# Editing a minibinder against YtxJ

The target is the bacillithiol system redox-active protein YtxJ from Gracilibacillus.

Target sequence: MEIKNIESIEDFQQIMEENNEFVLLKNSLTCPISTAANHEYESFSENSNIPLFRLNVQHARELSNYIEDMYQIKHESPQVIRVVDGKPAWDTSHSNITESNLENNCL

Starting binder sequence: SLEGMSPEEKEKELKNQRKDRISNLTYLTKELIKVLLSPERGSKAGIAKIIKAISMMIQILAQ

All structures and binding outcomes here are computed, and none has been checked by experiment.

## Step 1: N16A + L28N

On the binder's first helix, N16 rests against target R61 and L28 against target I33. Is any binding penalty predicted from N16A + L28N?

Result: None; it's a large predicted bonus, and this becomes the running best. A16 still meets R61, while N28 makes no steady contact. Binder N24, M56 and Q59 now reach target C31, I33 and P32 respectively. The binder may settle more favorably, though neither edit can be credited alone.

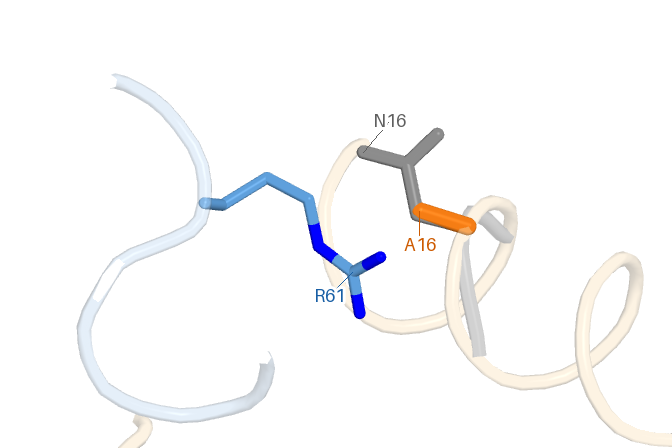
N16A beside target R61, with the old side chain gray, the new one orange and target residues blue. In every panel, a dashed line is a polar contact in that particular model; the text goes by what most predictions agree on, which may be fewer bonds.

## Step 2: S1N

Binder S1 only grazes target Q58 and H59. Does S1N leave the target bound more firmly?

Result: No, about as firmly in the model, so the edit is set aside. N1 leans on target H59 and binder E13 adds packing against target R61, apparently to little effect.

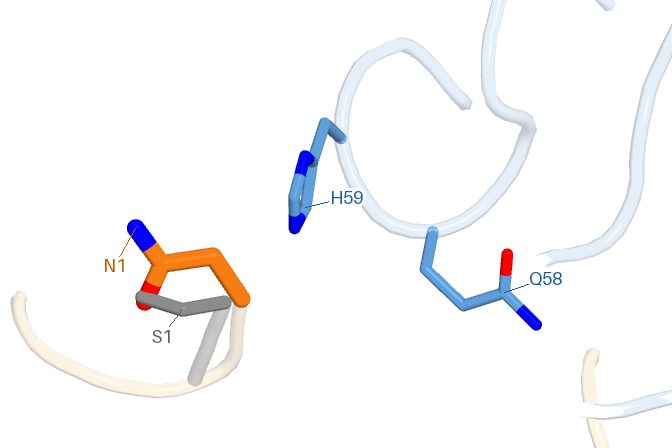
S1N near target Q58 and H59.

## Step 3: E13N

Binder E13 forms a salt bridge with target R61. Is binding lost with E13N?

Result: Yes, predicted binding declines sharply. N13 merely brushes target Q58 and R61. A shorter, neutral amide probably cannot replace the attraction between glutamate and a positive arginine, so E13 stays.

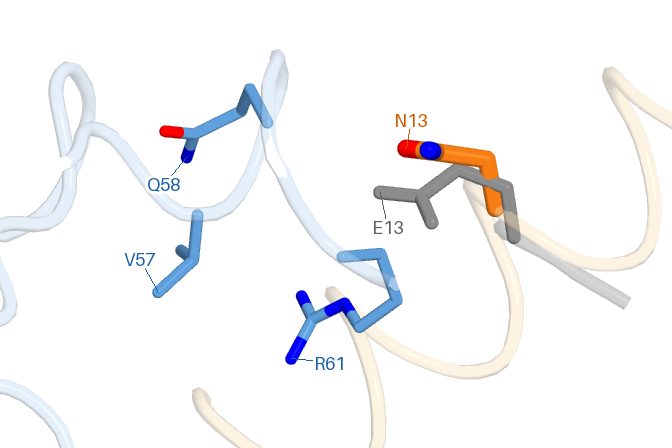
E13N with target V57, Q58 and R61.

## Step 4: K12E

Next door, binder K12 has no lasting contact with the target. Does the K12E variant bind more tightly or more loosely than the running best?

Result: Neither; it is predicted to bind about as well, and is not kept. E12 also stays clear of the target, which may be why reversing the charge is tolerated.

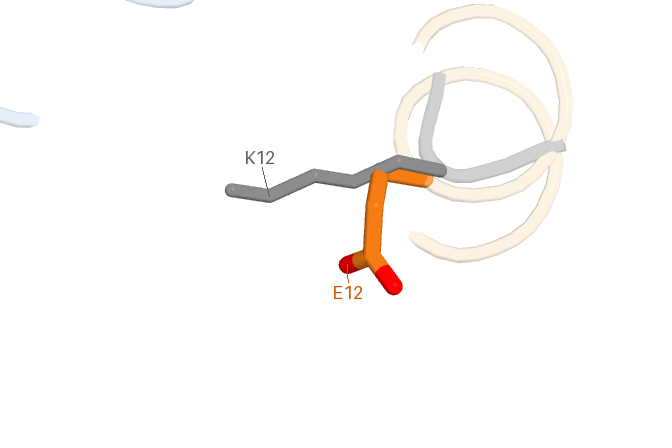
K12E, with no target residue near enough to draw.

## Step 5: D20L + Y27I + Q59R

Binder D20 makes a salt bridge to target R61 and a hydrogen bond to H75. Binder Y27 lies against target H94 and hydrogen-bonds to S95, while Q59, on the binder's second helix, touches target P32. Any penalty from D20L + Y27I + Q59R?

Result: Yes, a heavy predicted penalty, and the edits are dropped. The binder can no longer be placed reliably. Losing the polar groups at 20 and 27 is a plausible cause, but the edits' effects cannot be separated.

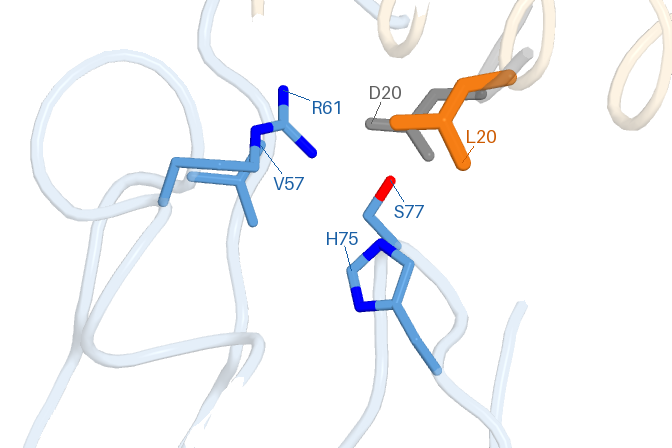
D20L overlaid on the earlier design's pose, with target V57, R61, H75 and S77.

## Step 6: A16D + N24L

Binder A16 touches target R61. Binder N24 sits against target C31 and I33, hydrogen-bonding to H94 and the S77 backbone. Would you expect a firmer hold with A16D + N24L?

Result: No, the modeled hold is much weaker, and the running best stands. D16 still touches R61, but L24 keeps only C31, and binder Q59 and I60 leave target P32. Leucine's side chain cannot hydrogen-bond, which may explain the loss, although D16 could contribute.

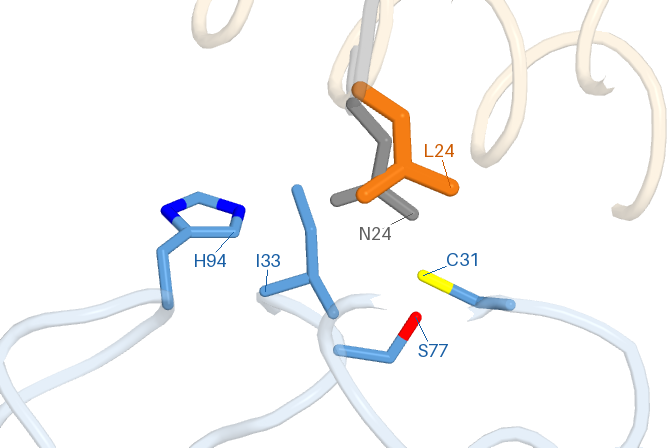
N24L among target C31, I33, S77 and H94.

## Step 7: E13K + Q59F

Binder E13 pairs with target R61, and binder Q59 rests on target P32. Is binding lost with E13K + Q59F?

Result: Yes, computed binding falls steeply, and neither edit is kept. No trustworthy arrangement of the complex emerges. Lysine puts a positive charge near R61, likely turning attraction into repulsion; the phenylalanine's share is unknown.

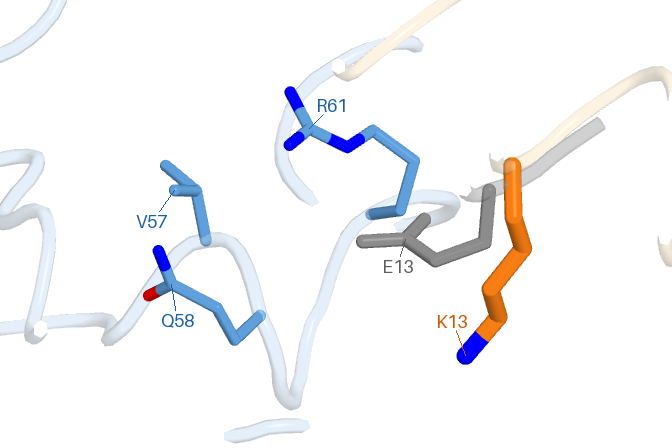
E13K with target V57, Q58 and R61.

## Step 8: D20E + S23H + Q59R

Binder D20 engages target R61 and H75, binder S23 hydrogen-bonds to target E76, and binder Q59 meets target P32. Does D20E + S23H + Q59R bind more tightly or more loosely?

Result: More loosely, by prediction, so the running best is unchanged. Each new residue keeps its predecessor's partners, but binder A16 loses touch with target R61. Perhaps the larger side chains preserve their contacts at the cost of a close fit.

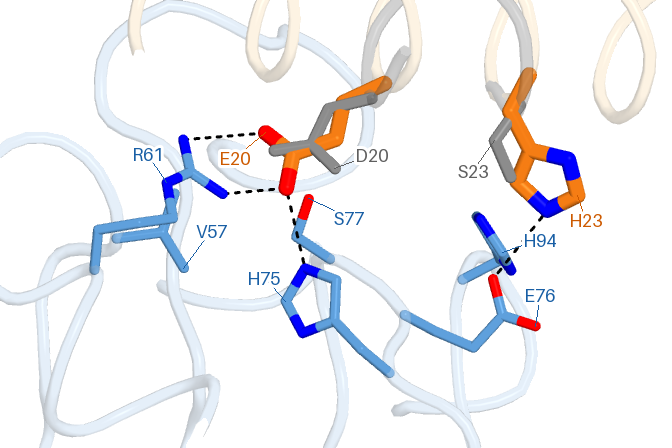
D20E and S23H with target V57, R61, H75, E76, S77 and H94.

## Step 9: D20M + Q63M

Binder D20 links target R61 and H75, while the binder's terminal Q63 touches target T30 and hydrogen-bonds to its backbone. Any penalty from D20M + Q63M?

Result: Yes, a large one is predicted, and both edits are discarded. The binder's position becomes uncertain. Methionine lacks aspartate's charge, a likely cause, though the change at 63 may also matter.

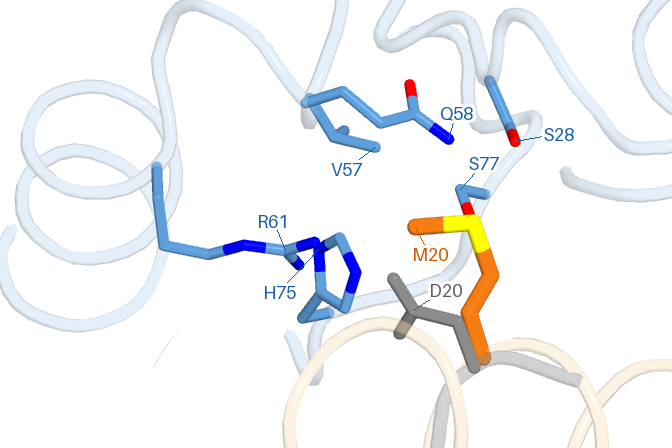
D20M overlaid on the earlier design's pose, with target S28, V57, Q58, R61, H75 and S77.

## Step 10: D20H

Now binder D20, the partner of target R61 and H75, changes alone. Does D20H leave the target bound more firmly?

Result: No, far less firmly in the model, which finds no dependable placement. Histidine is polar but bulkier and not negative, suggesting that this site needs a compact acid. D20 stays.

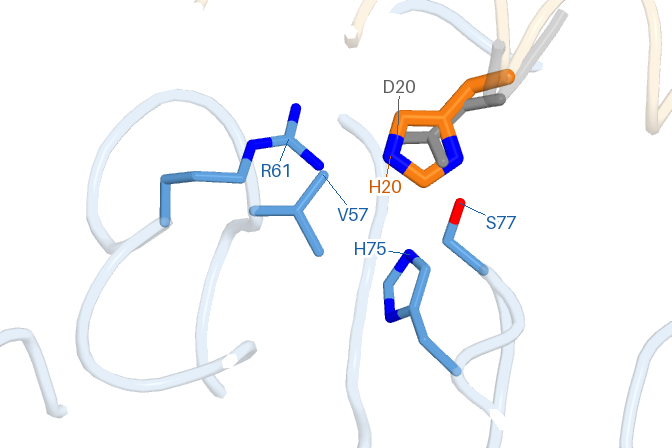
D20H overlaid on the earlier design's pose, with target V57, R61, H75 and S77.

## Step 11: E13I

E13I puts a branched hydrocarbon where the binder's glutamate pairs with target R61. Is binding lost?

Result: Yes, predicted binding drops greatly, and the edit is rejected. How the variant docks is unclear. Like asparagine and lysine, isoleucine removes the negative charge, pointing to the salt bridge as what matters.

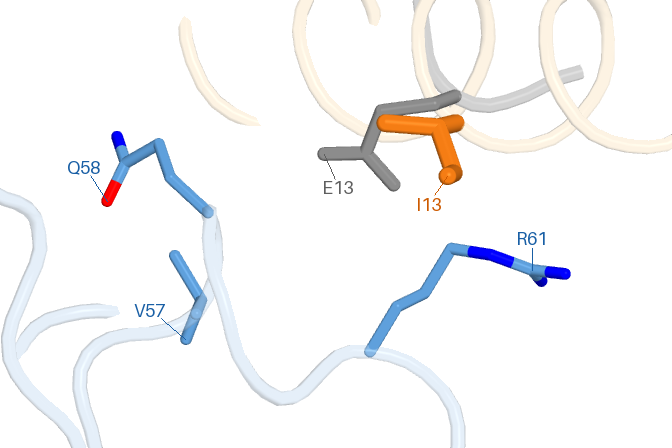
E13I with target V57, Q58 and R61.

## Step 12: S1N + A16Y

Binder S1 skims target Q58 and H59, and binder A16 lies against target R61. Is binding tighter or looser with S1N + A16Y?

Result: Neither; it is predicted to be about the same, and the running best remains. N1 makes a backbone-to-backbone hydrogen bond with target Q58. Y16 keeps R61 and adds packing and a hydrogen bond with target N65. There seems to be room for a ring, but the extra contacts bring no evident gain.

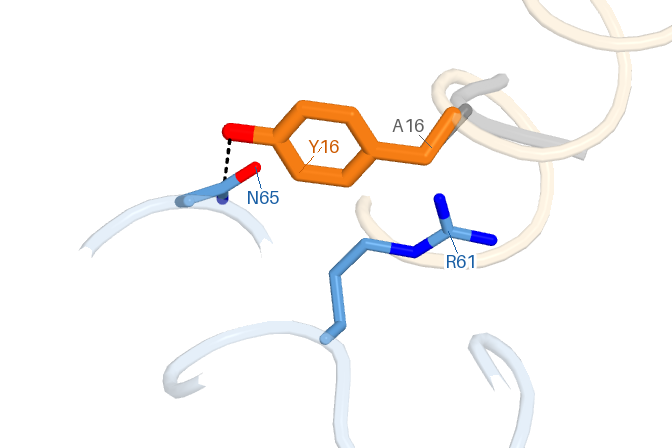
A16Y beside target R61 and N65.

## Step 13: S1N + A16Y + N28L

The same edits, near target Q58, H59 and R61, return with a change to binder N28, which has no steady partner. Any penalty from S1N + A16Y + N28L?

Result: Yes, a predicted penalty, so none is adopted. Y16 again reaches target N65 and L28 regains target I33, but binder N24, M56 and Q59 lose target C31, I33 and P32 respectively. Comparison with step 12 implicates L28, which in this setting may shift how the binder sits.

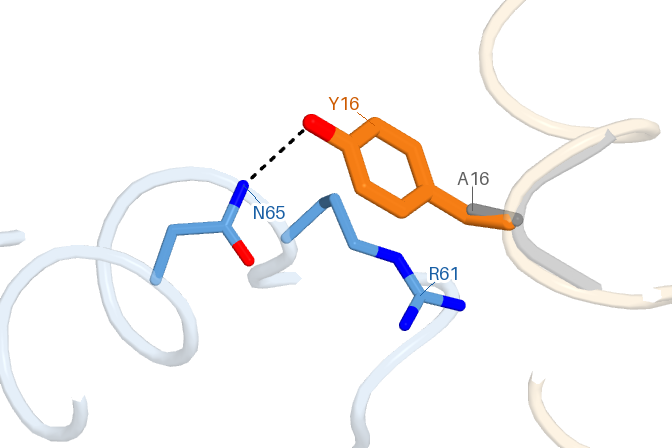
A16Y with target R61 and N65.

## Step 14: N24Q

Binder N24 touches target C31 and I33 and hydrogen-bonds to H94 and the S77 backbone. Does N24Q, one methylene longer, hold the target more firmly?

Result: Yes, more firmly by prediction, and it becomes the running best. Q24 gives up I33 and H94, keeps C31 and the backbone bond, and adds a hydrogen bond to S77. Binder Y27 gains a bond to the target's S95 backbone, while binder E13 and M56 add packing against target R61 and P32. The longer amide may let its neighbors settle better.

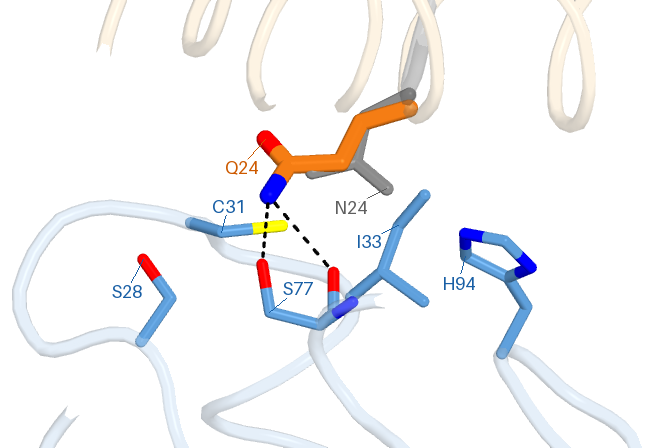
N24Q among target S28, C31, I33, S77 and H94.

## Step 15: E13F + Y27L

Binder E13 holds target R61, and binder Y27 rests on target H94 and S95, hydrogen-bonding to the latter. Is binding lost with E13F + Y27L?

Result: Yes, the predicted loss is severe, and both edits are dropped. The model offers no convincing docking. Removing the acid at 13 could be enough to explain this, so the cost of losing tyrosine is unresolved.

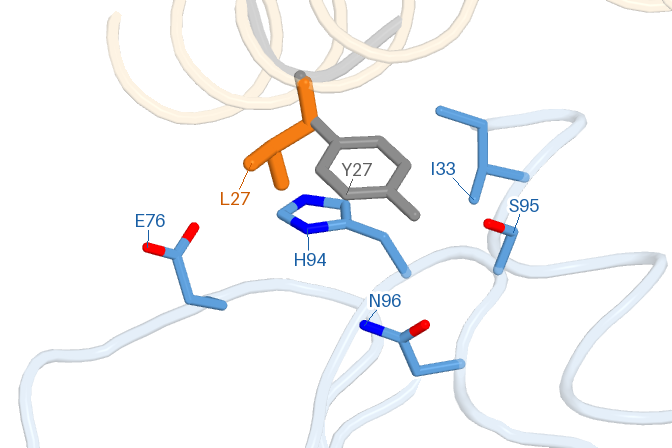
Y27L overlaid on the earlier design's pose, with target I33, E76, H94, S95 and N96.

## Step 16: S1N

In the running best, binder S1 now hydrogen-bonds through its backbone to target Q58 and H59. Does S1N bind more tightly or more loosely here?

Result: Neither; modeled binding is about equal, and S1 stays. N1 keeps the backbone bond to Q58 and leans on H59. The side chain at this end of the binder seems to matter little.

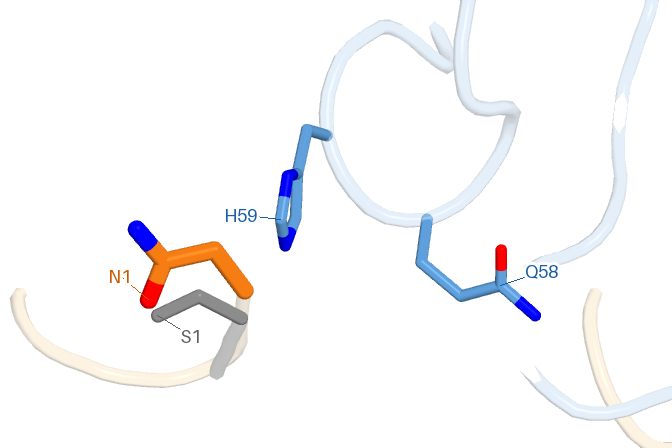
S1N beside target Q58 and H59.

## Step 17: K10R + A16N + Q24N

Binder K10 has no steady partner, A16 touches target R61, and binder Q24 engages target C31 and S77. Any penalty from K10R + A16N + Q24N?

Result: Yes, a large predicted penalty, and the running best holds. R10 makes no lasting contact, N16 touches R61, and N24 resumes its earlier contacts; binder Q63 loses a hydrogen bond to target T30. Undoing step 14 probably accounts for part of the decline, and N16 may add to it.

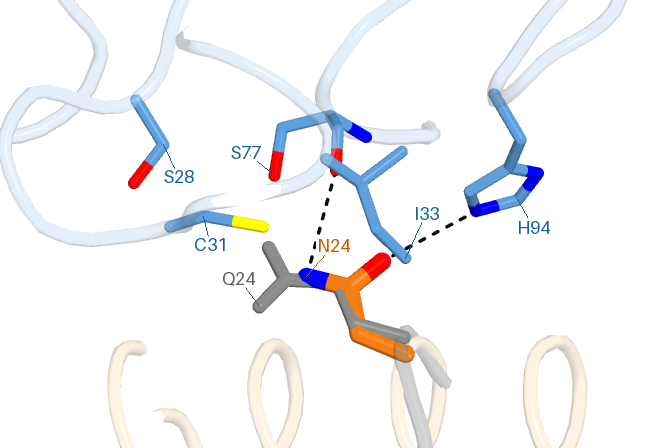
Q24N among target S28, C31, I33, S77 and H94.

## Step 18: S1N + N28L + K44V

Binder S1 bonds to target Q58 and H59, binder N28 scarcely reaches target I33, and K44, on the binder's second helix, has no steady contact. Does S1N + N28L + K44V leave the target bound more firmly?

Result: Yes, more firmly in the model, and all three edits are kept. L28 settles against I33, N1 only grazes Q58 and H59, and V44 stays off the interface; binder Q63 loses a hydrogen bond to target T30. Leucine's nonpolar contact may pay off alongside Q24 as it did not alongside N24, but K44V is never tested alone and could contribute.

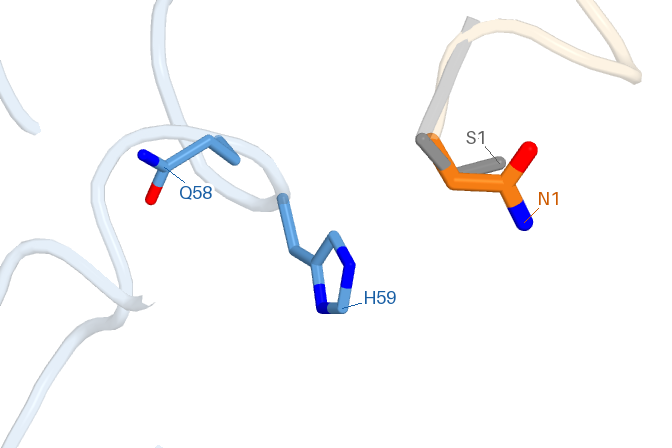
S1N near target Q58 and H59.

## What YtxJ wants from a binder

The best design overall carries S1N + A16 in place of N16, together with N24Q + K44V, and is predicted to bind far better than the start. Position 28 is leucine once more.

Final binder sequence: NLEGMSPEEKEKELKAQRKDRISQLTYLTKELIKVLLSPERGSVAGIAKIIKAISMMIQILAQ

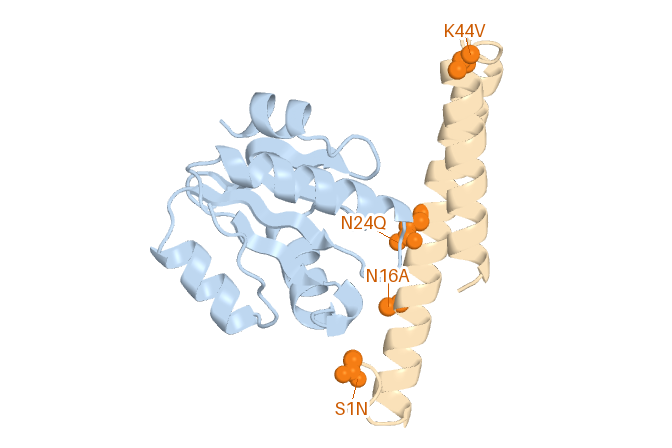
The final complex, with the target pale blue, the binder pale orange and side chains that differ from the start as orange spheres.

Above all, the predictions favor acids facing target R61: glutamate at binder position 13 and aspartate at 20, which also bonds to target H75. At binder position 24, they prefer glutamine, whose amide hydrogen-bonds to target S77. Alanine suffices at binder position 16, though tyrosine is tolerated.

Binder S23 and Y27 supply hydroxyl groups near target E76 and S95, binder L28, M56, Q59 and I60 cover the target's nonpolar P32 and I33, and binder Q63 bonds to target T30. Their individual worth is less certain, and that of L28 appears to depend on its neighbors.

The predictions argue against removing either acid, and more tentatively against a hydrocarbon at 24 or enlarging several interface residues together. Edits at binder positions 1 and 12 change little, and an added contact does not by itself mean stronger predicted binding.